Shaping a Nanobody Loop Against a Beta-Hydroxyacyl-ACP Dehydratase

Exposed beta strands pose a mixed chemical problem: charged and nonpolar side chains lie close together, and a binder must accommodate both. Such a surface, on beta-hydroxyacyl-ACP dehydratase from a Prevotellaceae bacterium, was approached here by a nanobody's CDR3 loop. All structures and outcomes described were predicted by a model, and none was measured.

Target sequence: MQLLNSLFRVVDRRQEGEQTVFDVELCAEHLIYRAHFPGHPITPGVCVMQMVCELAAEIVGHPVHMTGAKNVKFLAPIIPTATPRVTVRMIVEPTRIVAAVEGGEQVMAKLSLCHEA

Starting nanobody: QVQLQESGGGLVAAGGSLRLSCAASGNLSSIYIAGWYRQAPGKERELVASITSGGSTKYADSVKGRFTISRDNAKNTVYLAMASLKPEDTAVYYCAAADDDIQEYFISLAHLWDYWGQGTQVTVSS

Computed backbone of the complex, before any changes:
């Protein structure tokens, strides 16, 4: 199941040194948010991880498959009605994806994922 | 939760030395990376030095060869030894820490650090 252009869309992409930075808009009307949770839409943690992998695939130009997580912190809930846009900062290495998800100046999540390219 | 408290600041003549300490309330060994920032009047906060749990260090170019960061997990303390101090080193020095390796990749992004101290003043007289 692909979330790009379904749960979220890329609004902007830029390079800041070694970091690729995406501005992303969340689809608050997505079926996932009706299920998670009725009346209280919250982006599921697994969807955040899948979004990071799909954005990494945009960087490297081929599908990226997560094989594990070294560190994952969900520091604040990503509520699409309150925080409809988030910034995702990424560094993609051959076997590691390192990312931070920000809503404005607030850090929403920090991730270090393992992957196969 | 980790709380950080700096000490060891003060007034020192140019060419002098100081050692800053950052005491952690909690288990420092759970902290992957610690660092020192400084903020001079009218300037933005800048990274001075960082040290990972594995002992890897980084320094701002302006302090290389003069400052040494170290950590002592048994004492729950991070140190910044400052030598050959210059008037331009005058600033409030802040200790920061994160309990993940992610911060190492985004070392200069102050808002991503998990924990901050309240700062200690260092004044270097000319």
């Amino acid at each position: 199941m692909q979330l790009l252009n379904s749960l979220f869309r890329v609004v902007d992409r830029r390079q800041e040194g070694e970091q690729t930075v995406f501005d992303v808009e969340l689809c608050a009307e997505h079926l996932i948010y009706r299920a998670h949770f009725p009346g209280h839409p919250i982006t599921p943690g697994v969807c955040v991880m899948q979004m990071v992998c799909e954005l990494a695939a945009e960087i490297v130009g081929h599908p990226v498959h997560m094989t594990g997580a070294k560190n994952v912190k969900f520091l604040a809930p990503i509520i699409p009605t309150a925080t409809p846009r988030v910034t995702v900062r990424m560094i993609v290495e051959p076997t590691r994806i390192v990312a931070a998800v920000e809503g404005g100046e607030q850090v929403m999540a920090k991730l270090s994922l393992c992957h196969e390219a | 939760q980790v709380q950080l408290q700096e000490s060891g600041g003060g007034l020192v003549a140019a060419g002098g030395s100081l050692r800053l300490s950052c005491a952690a309330s909690g288990n420092l060994s759970s902290i992957y990376i610690a660092g020192w920032y400084r903020q001079a009047p009218g300037k933005e906060r800048e990274l001075v030095a960082s040290i990972t749990s594995g002992g890897s260090t980084k320094y701002a170019d302006s302090v290389k060869g003069r400052f040494t960061i170290s950590r002592d997990n048994a004492k729950n303390t991070v140190y910044l030894a400052m030598a050959s101090l210059k008037p331009e080193d005058t600033a409030v020095y802040y200790c920061a820490a994160a309990d993940d390796d992610i911060q190492e990749y985004f070392i200069s992004l102050a808002h991503l650090w998990d924990y901050w101290g309240q700062g200690t003043q260092v004044t270097v007289s000319s």

Residues were numbered sequentially along each chain, without an antibody numbering scheme. Every mutation lay in the nanobody's CDR3, and each step was compared with the parent, the best design up to that point.

1. I102V shortened a side chain that rested against the target's Val98, Lys110, Leu111 and Ser112. Predicted affinity rose, and the mutation was kept. Valine held the same partners, while the binder's Asp100 reached target Asn71. Binder Asp101 exchanged its salt bridge to Lys70 for hydrogen bonds to Asn71 and Ser112. The smaller residue may have let its neighbors settle differently.

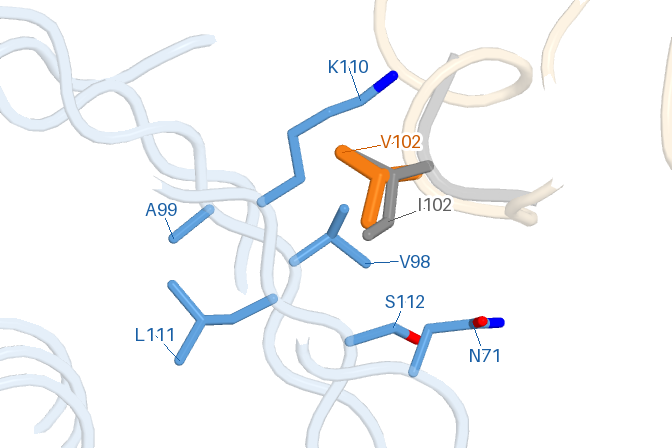
I102V, with the old side chain gray, the new one orange, and target residues including Val98, Lys110, Leu111 and Ser112 blue. These views use one predicted model apiece and draw its polar contacts as dashes; the text goes by what most predictions agree on, which may be fewer bonds.

2. F106N replaced a ring that lay across the target's Gln19, Arg89, Met90, Ile91, Val98 and Ala99. Predicted affinity fell sharply. Asparagine offered only a hydrogen bond to Gln19, probably poor compensation for uncovering a largely nonpolar patch.

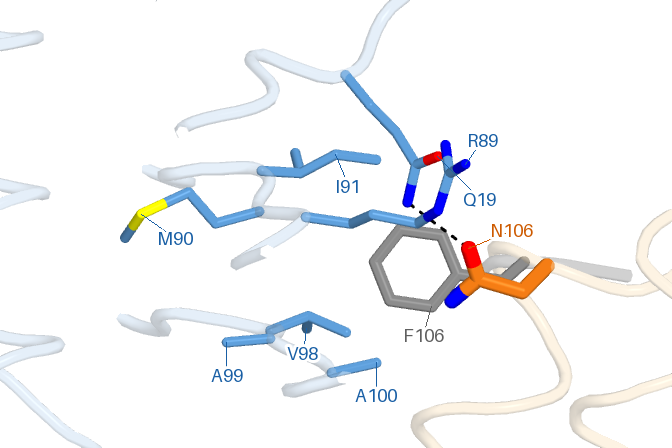
F106N beside target Gln19, Arg89, Ile91 and Val98.

3. Q103T altered a residue that hydrogen-bonded to target Lys110. With threonine, predicted affinity rose, and this design became the parent. The same bond remained, so the contacts did not explain the gain, although a shorter side chain may lose less freedom on binding.

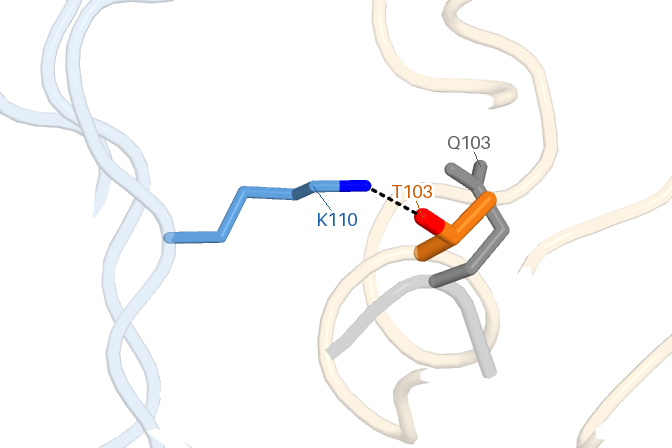
Q103T beside target Lys110.

4. A98S added a hydroxyl where alanine had made no lasting contact with the target. Predicted affinity held about level, and the parent stood. Serine formed a hydrogen bond to target Lys110, perhaps worth little more than the bonds to water it replaced.

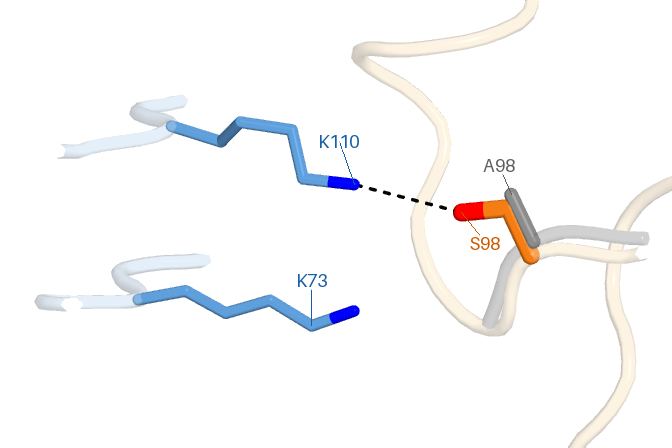
A98S near target Lys73 and Lys110.

5. V102H put an imidazole where valine touched target Val98, Lys110, Leu111 and Ser112. A large fall in predicted affinity followed. Histidine retained only Lys110 and Leu111, and the binder's Asp100 and Asp101 also lost contacts. A polar ring seemingly fitted badly in a space that accepted valine or isoleucine.

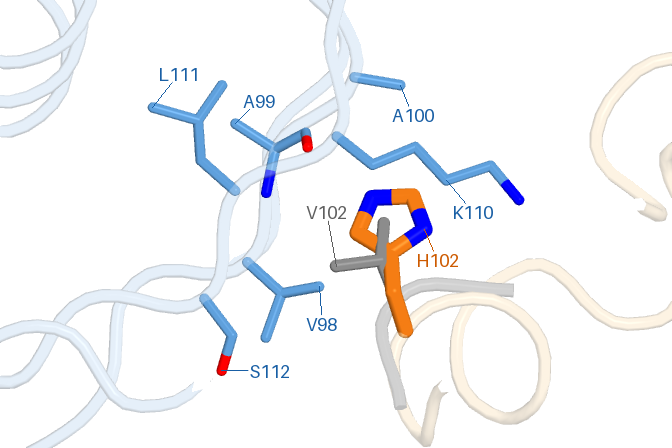
V102H among target Val98, Lys110, Leu111 and Ser112.

6. F106W, S108G and L109I were made together. The binder's Phe106 covered the patch around target Ile91 and Val98, Ser108 had no steady partner, and Leu109 leaned on target Arg89. Predicted affinity rose, and all three were carried forward. Tryptophan covered the same patch and hydrogen-bonded to Gln19, glycine stayed clear of the target, and isoleucine kept Arg89. Binder His111 and Leu112 gained contacts with target Val107 and Glu102, respectively. The indole was a plausible contributor, but the credit could not be divided.

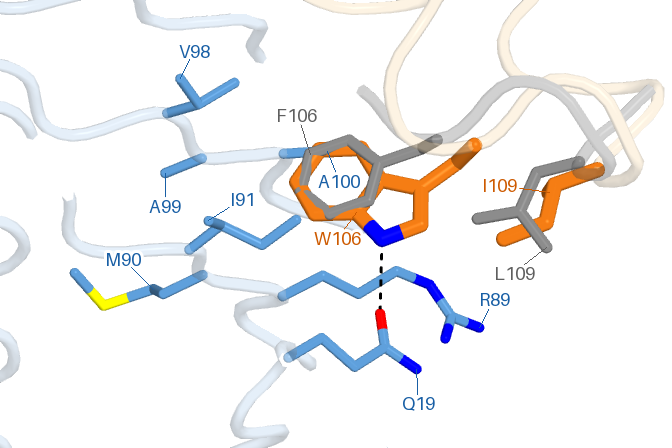
F106W and L109I beside target Gln19, Arg89, Ile91 and Val98.

7. D114Y removed a carboxylate that formed salt bridges with target Lys73 and Lys110. Predicted affinity fell steeply. Tyrosine touched target Leu75 instead, and the binder's Asp100 lost its own bridge to Lys73. The new nonpolar contact apparently could not replace charge pairing.

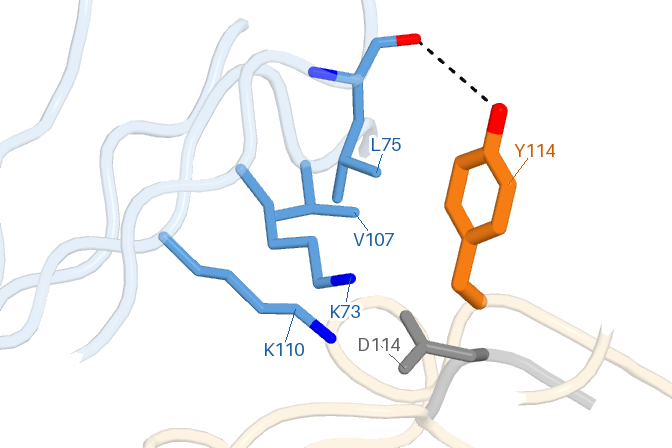
D114Y near target Lys73, Leu75 and Lys110.

8. T103W placed an indole where threonine hydrogen-bonded to target Lys110. The fall in predicted affinity was large. Tryptophan found no stable partner, and the binder's Asp101 lost its links to target Arg96 and Ser112. Its bulk probably disturbed the acidic stretch of the loop.

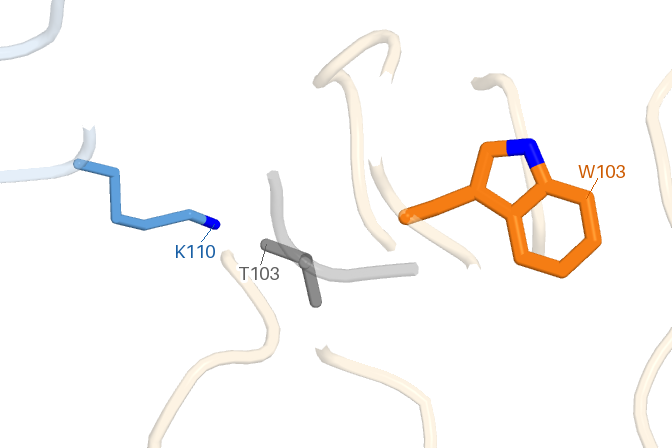
T103W beside target Lys110.

9. A98D, D100Y and I109Q were combined. In the parent, Ala98 grazed target Lys110, Asp100 paired with Lys73 and Lys110, and Ile109 touched Arg89. Predicted affinity fell greatly, and the model could not place the nanobody with confidence. New contacts therefore could not be read. Losing the charge of Asp100 was one possible cause, but no single mutation could be blamed.

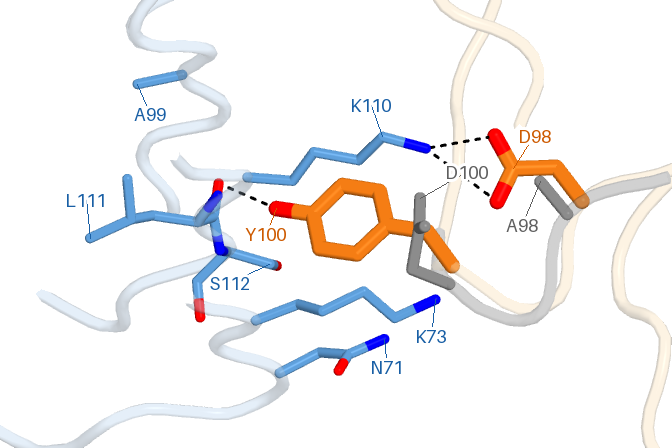
D100Y and A98D near target Asn71, Lys73 and Lys110.

10. D100M exchanged the aspartate bridging target Lys73 and Lys110 for a neutral side chain. Predicted affinity dropped far below the parent's. Methionine lay against both lysines and Asn71 but could form no salt bridge, and the binder's Asp101 and Val102 lost hold of target Ser112. Contact without negative charge appeared insufficient here.

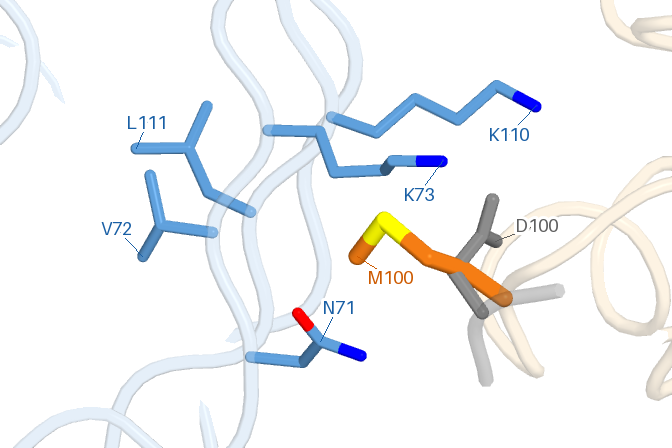
D100M beside target Asn71, Lys73 and Lys110.

11. W106Y changed the ring that hydrogen-bonded to target Gln19 and spanned Arg89 through Ile91 and Val98 through Ala100. Predicted affinity fell. Tyrosine hydrogen-bonded to the backbone of Ile91 and Val98 but gave up Met90, Ala99 and Ala100. Broad coverage seemed to matter more than added polar bonds.

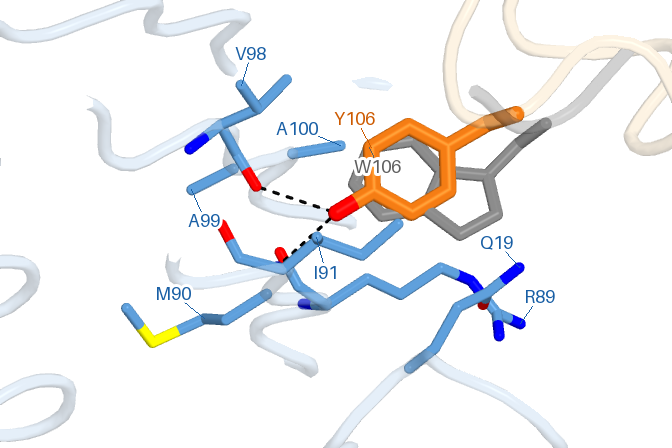
W106Y over target Met90, Ile91, Val98, Ala99 and Ala100.

12. L112W enlarged a residue that nestled against target Ala100, Glu102 and Val107 while its backbone hydrogen-bonded to Lys110. The result was a steep fall in predicted affinity. Tryptophan kept the backbone bond and added a hydrogen bond to Glu102, but binder Trp106 lost target Met90 and Ala100, and binder Ile109 lost Arg89. The extra bulk likely crowded these neighbors out of position.

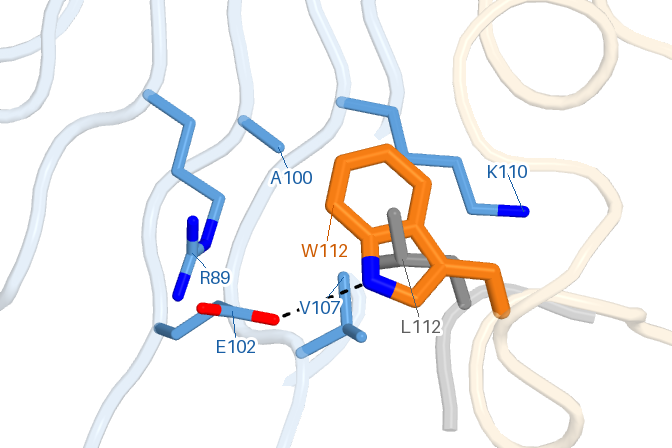
L112W beside target Ala100, Glu102, Val107 and Lys110.

13. W106Q substituted an amide for the indole covering the patch around target Ile91 and Val98. Predicted affinity fell heavily. Glutamine touched only Gln19, and the binder's Tyr105 lost its hydrogen bond to target Glu93. As with asparagine, a polar side chain seemed unable to stand in for an aromatic face.

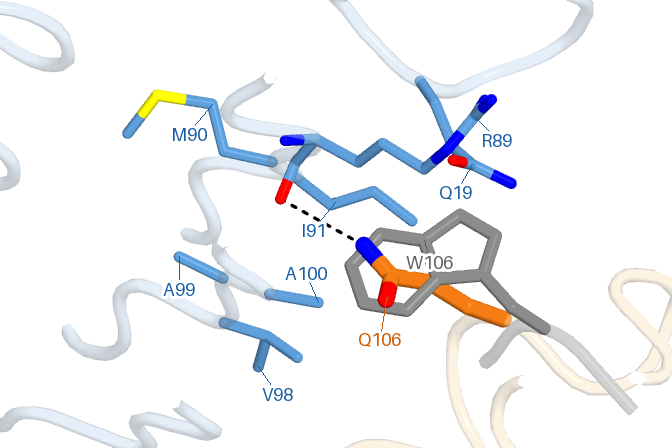
W106Q beside target Gln19, Ile91 and Val98.

14. D100E lengthened the acid that paired with target Lys73 and Lys110. Predicted affinity fell, though less than with methionine. Glutamate kept the bridge to Lys110 and touched Asn71 but lost Lys73. Retaining the charge probably helped, while aspartate's shorter reach better suited both lysines.

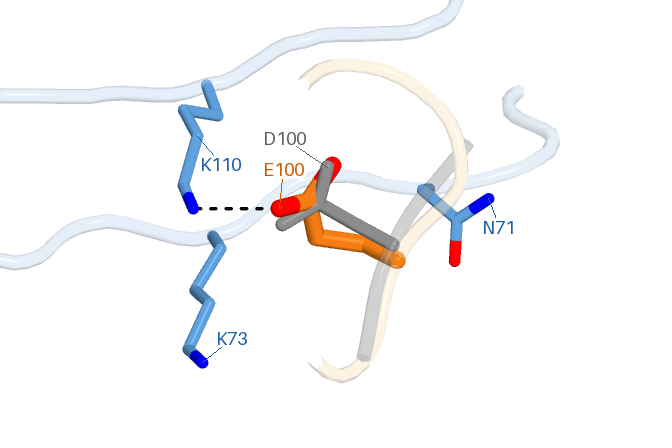
D100E beside target Asn71, Lys73 and Lys110.

15. L112G removed the side chain lying against target Ala100, Glu102 and Val107. Predicted affinity fell by a wide margin. Only the backbone bond to Lys110 survived, and binder Trp106 lost target Met90 and Ile91. Together with the tryptophan variant, this suggested that leucine both filled its own space and supported the nearby ring.

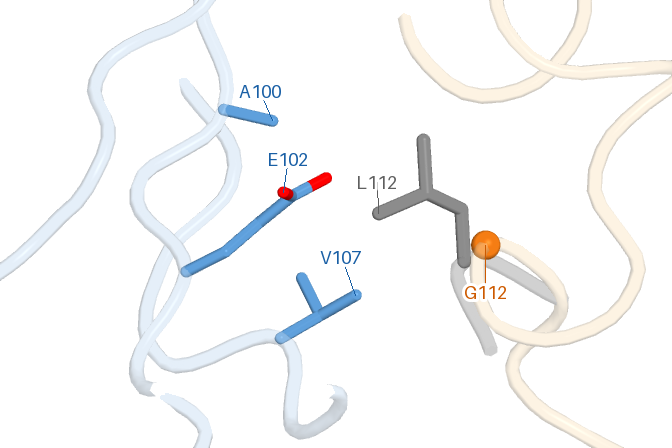
L112G beside target Ala100, Glu102 and Val107.

The best design was that of step 6, carrying I102V, Q103T, F106W, S108G and L109I. Its predicted affinity stood far above that of the starting nanobody, and its interface was modelled with confidence.

Final nanobody: QVQLQESGGGLVAAGGSLRLSCAASGNLSSIYIAGWYRQAPGKERELVASITSGGSTKYADSVKGRFTISRDNAKNTVYLAMASLKPEDTAVYYCAAADDDVTEYWIGIAHLWDYWGQGTQVTVSS

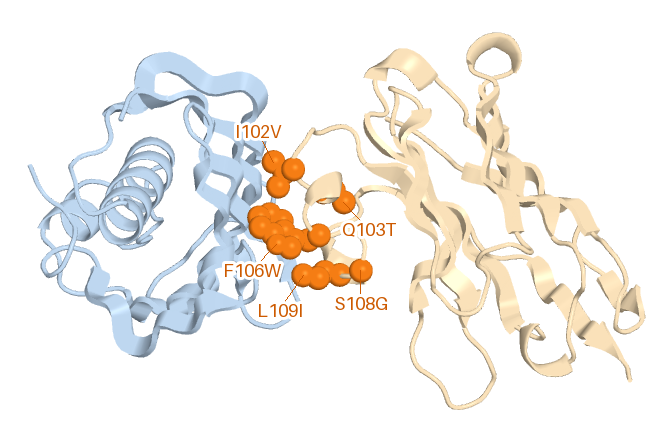
The final complex, with the target pale blue, the binder pale orange, and side chains that differ from the start as orange spheres.

The predictions favored a binder that answered the target's Lys73 and Lys110 with aspartates at positions 100 and 114. The binder's Asp99 and Asp101, never varied, added salt bridges to Lys73 and to Lys70 and Arg96, respectively. The patch around target Ile91 and Val98 called for a broad aromatic residue at binder position 106, with tryptophan preferred to tyrosine. Binder position 102 suited a small branched hydrophobe, 103 a compact hydrogen-bonding residue, and 112 a mid-sized one that was nonpolar, such as leucine. The predictions disfavored neutralizing the acids at 100 and 114, lengthening Asp100, putting amides at 106, forcing rings into 102, 103 or 112, and leaving 112 without a side chain.